An antibody Fv against 5-hydroxyisourate hydrolase

The starting design was an antibody Fv that sat across strands and loops of its target, 5-hydroxyisourate hydrolase, mainly through the heavy chain. All structures, and all judgments of whether binding rose or fell, were computed rather than measured.

Target sequence: MTQVVTISTHVLNTATGKPQKGVPVKLEVLTGNGSTWDQVSAESIETNSDGRIDSPFKHTLAVNENTATFRLRFETKDASVFYPYVEIVFVVQRTTGEDKQHLHIPLLLSPYAYSTYRGS

Starting design: VH: EVQLVESGAEVKKPGSSVKVSCKASGDTFRLNGISWVRQAPGQGLEWMGGIFPILDETNYAQKFQGRVTITADESTSTAYMELSSLRSEDTAVYYCARRPLYDPERLGFAFYFDVWGQGTTVTVSS VL: QSALTQPASVSGSLGQSVTISCTGSSSYNLGSRSVSWYQQHPGKAPNLMIYDSTRASGVSNRFSGSKSGNTASLTISGLQAEDEADYYCSSGPLFSPWVFGGGTKLTVL

The two are predicted to dock like this:
């Protein structure tokens, strides 16, 4: 059984406590020998006025895939002097007996630090 | 100065529901969350659940799952806790407590409740 | 079994020091988690005193926090009458579940 993985995000400015609009975001998946990143989406999606993407990224795990390694890339040069971009790499494990799963991976952006967490 | 002001005391009958409010004055929610912690007479503190409104994250202690609903109104900086199917053992003081998401001194997540409401006494009796 | 265990009571004389412990159960790894401490006077709300080794704003330097292995400790030096209160430790992950210790009643003799 294949499994559709959806990935959402949220970019927040920790200094102001406000959403960060206009940040291009893309999702990539690690393929081949573990050294090649393929784009999951055709284009980057910009964060909206709530700092979110309007539709989550989607990737399908094949029947023989138990894990996938993803990379979210945020183009932060307009939101941050110090961080021209941020990349967050994470592993997704297939959820047994399910045909879909969802992960929320936000970026909390500060002038000289950033944080992420797995939300719901 | 941040303050959390809770709604007034309630006397309820078994089987009914109670909804307690918690208004943050001098603060907006932004990244901060609100948790609800209760204390029965002569007992310790018990975490019930919490909400981070801007993150759209709401979580409940397993003991209260299905009976508690926690919500927030960002426009009024007010959080709410509703506990249904009340029993006599739900007689307690219900505190709201602010949970900062981020600690700027540590440049990381905060793991403490820094501001507490005055508490709301809920008495459940027939 | 409670996830966090505190002694039910401790006592100390004016001007002395006391330490209140908070120990994670065998299934609760407190060593890898943050711990915060709260003071509660009778009829009042809890008040944040310490998180890990950091004092909350306005808290006297007589209060200090530490952790070794699976046990966190709150130490109060130079005991004063107003330190007589209940003290709770707490820990939790980013979202849930949060837990409190059972509380320790401090008596100042």
């Amino acid at each position: 059984m294949t499994q559709v993985v959806t990935i959402s995000t949220h970019v927040l400015n920790t200094a102001t406590g406000k959403p960060q609009k206009g940040v291009p975001v893309k999702l990539e998946v690690l393929t081949g020998n573990g050294s090649t990143w393929d784009q999951v989406s055709a284009e980057s999606i910009e964060t909206n006025s709530d700092g979110r993407i309007d539709s989550p990224f989607k990737h399908t795990l094949a029947v023989n895939e138990n894990t996938a390694t993803f990379r979210l890339r945020f183009e932060t040069k307009d939101a941050s002097v110090f961080y021209p971009y941020v990349e967050i790499v994470f592993v997704v494990q297939r959820t047994t007996g399910e045909d879909k799963q969802h992960l929320h991976i936000p970026l909390l952006l500060s002038p000289y630090a950033y944080s992420t967490y797995r939300g719901s | 100065e941040v303050q959390l002001v809770e709604s007034g005391a309630e006397v309820k009958k078994p089987g009914s529901s109670v909804k307690v409010s918690c208004k943050a004055s001098g603060d907006t929610f932004r990244l901060n969350g609100i948790s609800w912690v209760r204390q029965a007479p002569g007992q310790g503190l018990e975490w019930m659940g919490g909400i981070f409104p801007i993150l759209d994250e709401t979580n409940y202690a397993q003991k209260f799952q299905g009976r508690v609903t926690i919500t927030a109104d960002e426009s009024t900086s007010t959080a709410y806790m509703e506990l249904s199917s009340l029993r006599s053992e739900d007689t307690a003081v219900y505190y709201c407590a602010r949970r900062p998401l981020y600690d700027p001194e540590r440049l990381g997540f905060a793991f403490y409740f820094d501001v507490w409401g005055q508490g709301t006494t809920v008495t459940v009796s027939s | 079994q409670s996830a966090l265990t505190q002694p039910a009571s401790v006592s100390g004389s004016l001007g002395q020091s006391v330490t209140i412990s908070c120990t994670g159960s065998s299934s609760y790894n407190l060593g890898s988690r943050s711990v915060s401490w709260y003071q509660q006077h009778p009829g009042k709300a809890p008040n944040l005193m310490i998180y890990d080794s950091t004092r909350a704003s306005g808290v006297s330097n007589r209060f200090s926090g530490s952790k070794s292995g699976n046990t966190a400790s709150l130490t109060i030096s130079g005991l004063q009458a107003e330190d007589e209160a209940d003290y709770y430790c707490s820990s939790g992950p980013l979202f849930s579940p949060w837990v409190f210790g059972g509380g320790t009643k401090l008596t100042v003799l």

Numbering ran sequentially along each chain. In the heavy chain, Leu31 of CDR-H1 rested on target Thr14 and Gly17. From CDR-H2, Ile54 met target Leu12, Leu55 met target Tyr117, and Glu57 lay against target Gly119 and hydrogen-bonded to Ser120. From CDR-H3, Leu101 touched target Leu108, Tyr102 touched target Thr14, and Phe109 covered target Leu108, Ser115 and Tyr117. Light-chain Leu94 and Phe95, in CDR-L3, also leaned on that tyrosine. Each round was built on, and compared with, the best design so far, called the parent.

In round 1, as a result of heavy-chain I54F+Y102F, predicted affinity increased. Phe54 kept the contact with target Leu12 and extended to Gly17 and Lys18, plausibly because a ring offers a broader surface. Phe102 still met target Thr14 without the hydroxyl, and heavy-chain Asp56 gained a salt bridge to target Arg52. Neither substitution could be credited alone, and both passed into the new parent.

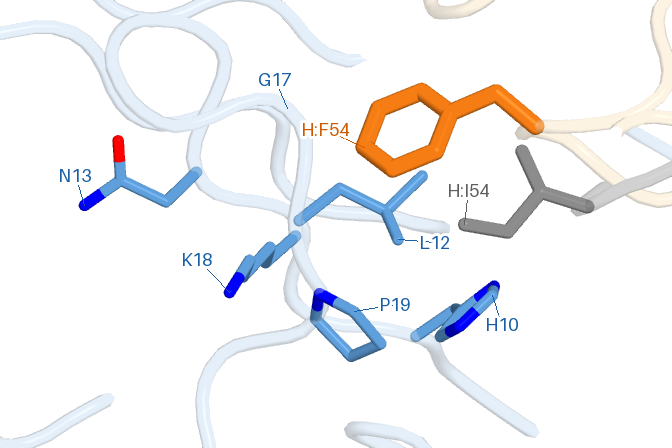
Heavy-chain I54F near target Leu12, Gly17 and Lys18, with the old side chain gray, the new one orange and target residues blue. Here and below, any dashes link polar atoms that lie close in one sampled model; the description keeps to bonds found in a majority of the models.

In round 2, with heavy-chain F54I+F102Y and light-chain F95I, modelled binding suffered badly. Ile54 touched target Thr14 and Gly17 but lost Leu12 and Lys18, and heavy-chain Glu57 slipped off target Gly119. Light-chain Ile95 still reached target Tyr117. Tyr102 added a hydrogen bond to target Ser115, which apparently could not offset the other changes.

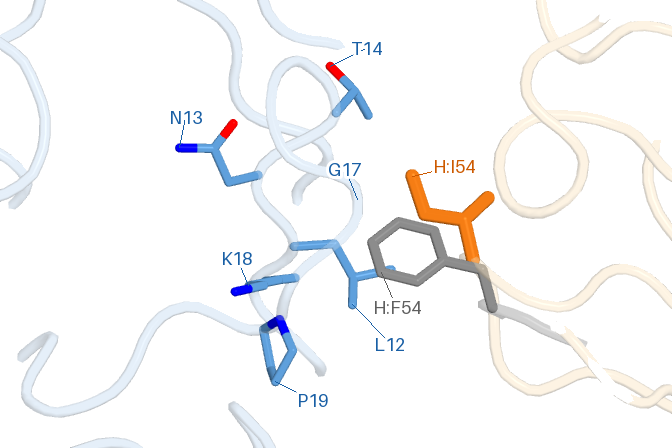
Heavy-chain F54I near target Leu12, Thr14, Gly17 and Lys18.

The round 3 variant, heavy-chain D56E+L101P+F109M, was dropped, being predicted to bind far worse. It could not be placed reliably on the target, so only the old contacts offered clues. Methionine may have poorly replaced the flat ring spanning target Leu108, Ser115 and Tyr117. Leu101 had only grazed target Leu108, but proline could have distorted CDR-H3.

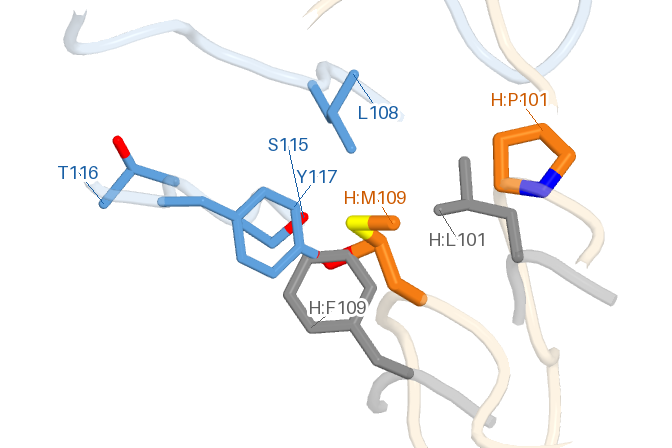
Heavy-chain F109M+L101P near target Leu108, Ser115 and Tyr117.

In round 4, heavy-chain R30K+L55F+F102R was expected to lower affinity greatly, and the parent stayed. No dependable complex emerged. Arg30 had hydrogen-bonded to the backbone of target Gly17, which lysine might not reproduce. Phe55 may have crowded target Tyr117, while Arg102 put a charge where a nonpolar ring had met target Thr14.

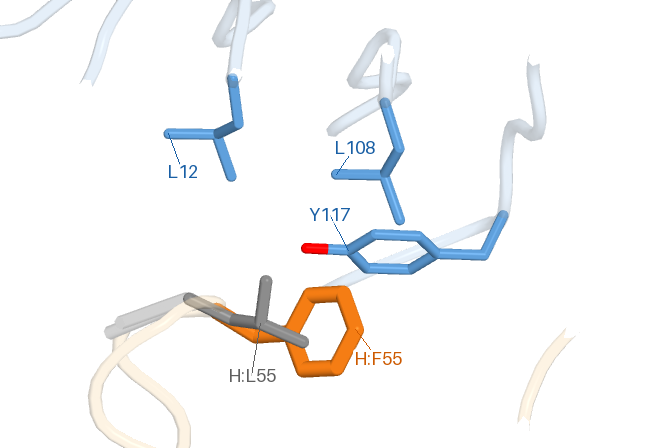
Heavy-chain L55F near target Leu12, Leu108 and Tyr117.

In round 5, the computed binding call for heavy-chain F54W+E57S+F109Y was a large loss. The new arrangement was uncertain, but serine was probably too short to keep glutamate's hydrogen bonds to target Ser120. Both rings also grew and gained polar groups, perhaps fitting less well against target Leu12 and Leu108.

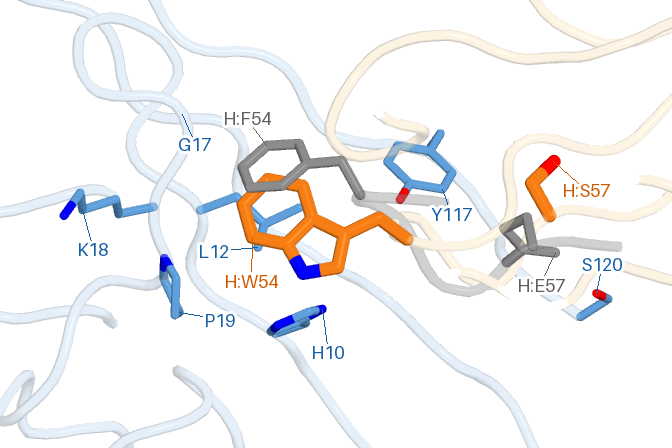
Heavy-chain F54W+E57S near target Leu12, Lys18, Tyr117 and Ser120.

In round 6, heavy-chain L55M+D56E with light-chain F95L seemed to help predicted binding, giving a new parent. Flexible, unbranched Met55 reached target Leu12 and Leu108 as well as Tyr117. Glu56 preserved the salt bridge to target Arg52, and light-chain Leu95 held target Tyr117 while adding Gly119. Broader packing was a plausible cause, though no substitution was isolated. The acceptance of D56E here suggested that its companions had caused the loss in round 3.

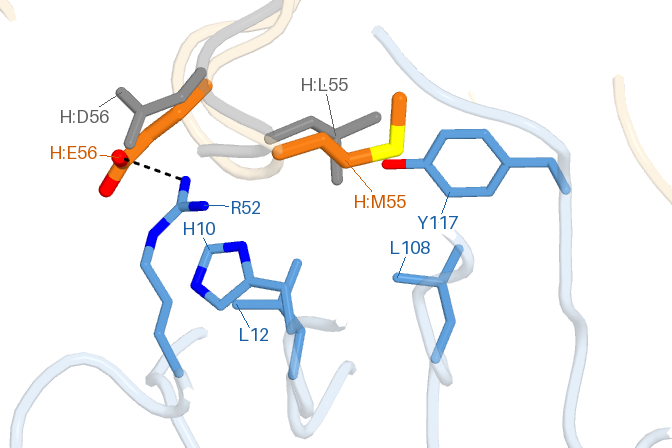
Heavy-chain L55M+D56E near target Leu12, Arg52, Leu108 and Tyr117.

In round 7, as a result of heavy-chain E57S+F102I and light-chain L95R, predicted affinity decreased sharply. The Fv found no convincing position. Serine again removed the carboxylate that engaged target Ser120, isoleucine replaced the ring on target Thr14, and arginine brought charge to a nonpolar contact with target Tyr117 and Gly119. Any of these could have contributed.

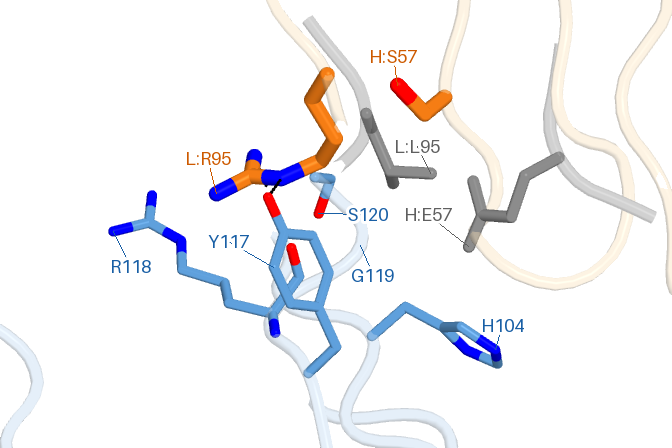
Light-chain L95R and heavy-chain E57S near target Tyr117, Arg118, Gly119 and Ser120.

In round 8, with heavy-chain R30S+F54D, modelled binding suffered severely. The new contacts could not be trusted. In the parent, Phe54 covered target Leu12, Thr14, Gly17 and Lys18, a patch where a small, charged aspartate would probably be costly to bury. Ser30 likely lacked arginine's reach to the target Gly17 backbone.

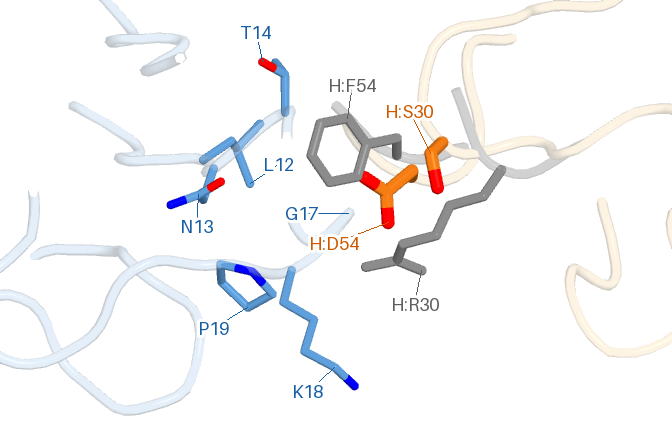
Heavy-chain F54D+R30S laid onto the parent's pose, near target Leu12, Thr14, Gly17 and Lys18.

The round 9 variant, heavy-chain M55Y with light-chain L94M, was set aside for much weaker predicted binding. Its placement was unresolved. A rigid tyrosine may not have fitted where methionine threaded among target Leu12, Leu108 and Tyr117, although the light-chain substitution could also have disturbed packing on that tyrosine of the target.

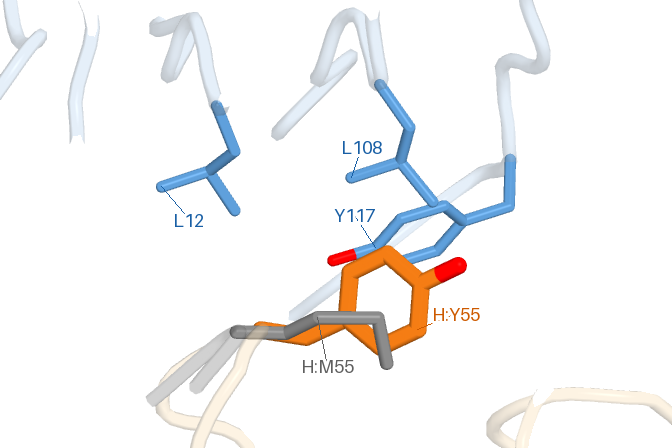
Heavy-chain M55Y laid onto the parent's pose, near target Leu12, Leu108 and Tyr117.

In round 10, heavy-chain F54N+E57H with light-chain L95Q was expected to lower affinity steeply. No reliable structure resulted. Polar amides replaced hydrophobic side chains facing target Leu12 and Tyr117, probably weakening both patches, and histidine was unlikely to copy glutamate's hydrogen bonds to target Ser120.

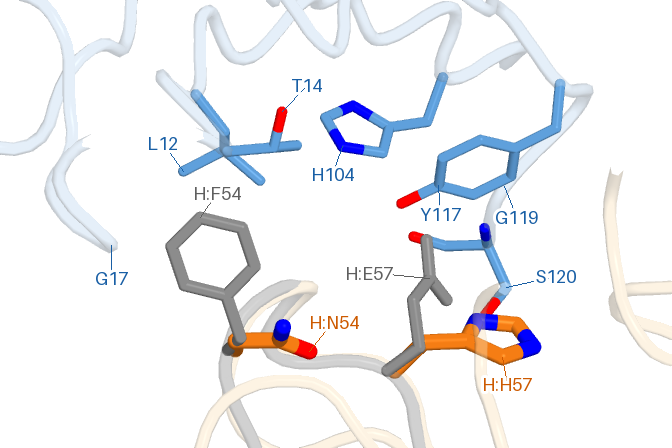
Heavy-chain F54N+E57H laid onto the parent's pose, near target Leu12, Gly17, Tyr117 and Ser120.

In round 11, the computed binding call for heavy-chain N59S+F102L was a loss. Asn59 had hydrogen-bonded to target Ser120, whereas the shorter serine made no lasting contact. Leu102 only brushed target Thr14, where phenylalanine had packed. Both smaller side chains seemed to fall short of their partners.

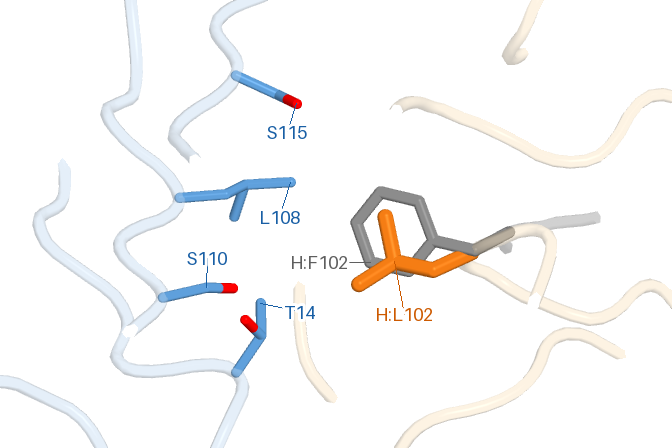
Heavy-chain F102L near target Thr14, Leu108 and Ser115.

In round 12, heavy-chain T58I+L107G appeared to help predicted binding, and the variant became the parent. The contacts did not explain this. Thr58 had merely skimmed target Ser120, and neither Ile58 nor either residue at position 107 touched the target consistently. An effect on loop shape was possible but unproven.

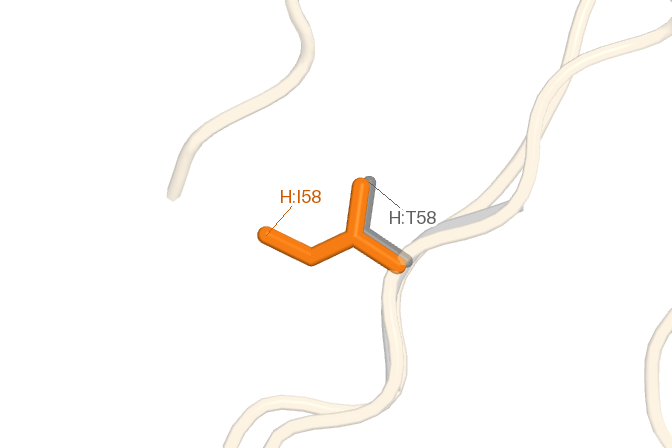
Heavy-chain T58I, with no target residue close enough to be drawn.

In round 13, as a result of heavy-chain L101I+F102L, predicted affinity fell a long way. Again the contacts gave little reason: Ile101 grazed target Leu108 as leucine had, Leu102 still rested on target Thr14, and heavy-chain Phe109 even gained target Thr116. F102L had now appeared in two losses, hinting that the ring mattered.

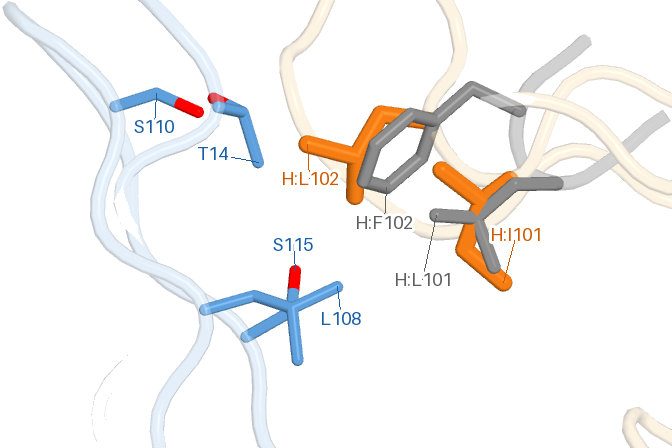
Heavy-chain F102L+L101I near target Thr14, Leu108 and Ser115.

In round 14, with heavy-chain M55E+F109Y, modelled binding suffered heavily. There was no trustworthy pose to inspect. Glutamate would have placed a charge where methionine met target Leu12 and Tyr117, and tyrosine added a hydroxyl to the ring lying on target Leu108, Ser115 and Tyr117. Either group may have been hard to bury.

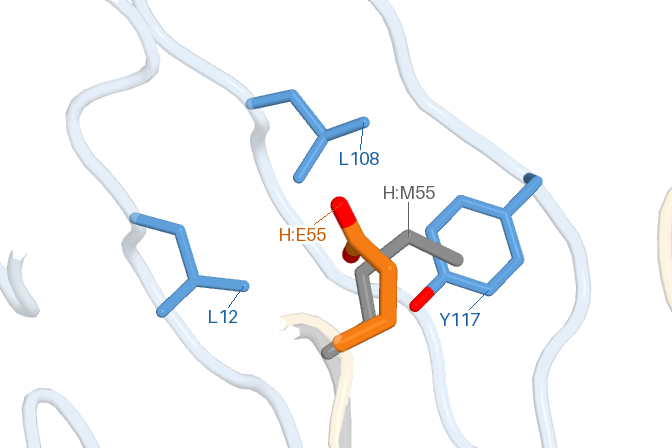
Heavy-chain M55E laid onto the parent's pose, near target Leu12, Leu108 and Tyr117.

The best design overall came from round 12, carrying heavy-chain I54F+L55M+D56E+T58I+Y102F+L107G and light-chain F95L. It was predicted to bind far better than the start, with a confidently modelled interface.

Final design: VH: EVQLVESGAEVKKPGSSVKVSCKASGDTFRLNGISWVRQAPGQGLEWMGGIFPFMEEINYAQKFQGRVTITADESTSTAYMELSSLRSEDTAVYYCARRPLFDPERGGFAFYFDVWGQGTTVTVSS VL: QSALTQPASVSGSLGQSVTISCTGSSSYNLGSRSVSWYQQHPGKAPNLMIYDSTRASGVSNRFSGSKSGNTASLTISGLQAEDEADYYCSSGPLLSPWVFGGGTKLTVL

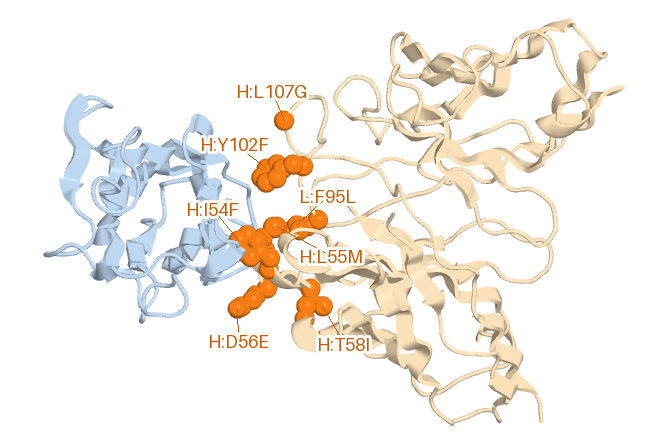
The whole final complex, with the target pale blue, the binder pale orange and side chains that differ from the start as orange spheres.

Against this target, the predictions favored hydrophobic packing flanked by polar anchors. The packing came from heavy-chain Phe54 over target Leu12 and Gly17, flexible Met55 between target Leu12 and Tyr117, Phe102 on target Thr14 and Phe109 across target Leu108, Ser115 and Tyr117, with light-chain Leu94 and Leu95 also on that tyrosine. The anchors were an acidic residue at heavy-chain position 56 for target Arg52, and heavy-chain Glu57 and Asn59 for target Ser120. Substitutions always came in groups, so individual preferences remained inferences, but the predictions favored avoiding charged or polar groups at the packing positions, bulkier rings at heavy-chain 54, 55 and 109, loss of the rings at 54, 102 and 109, and shorter side chains at 57 and 59.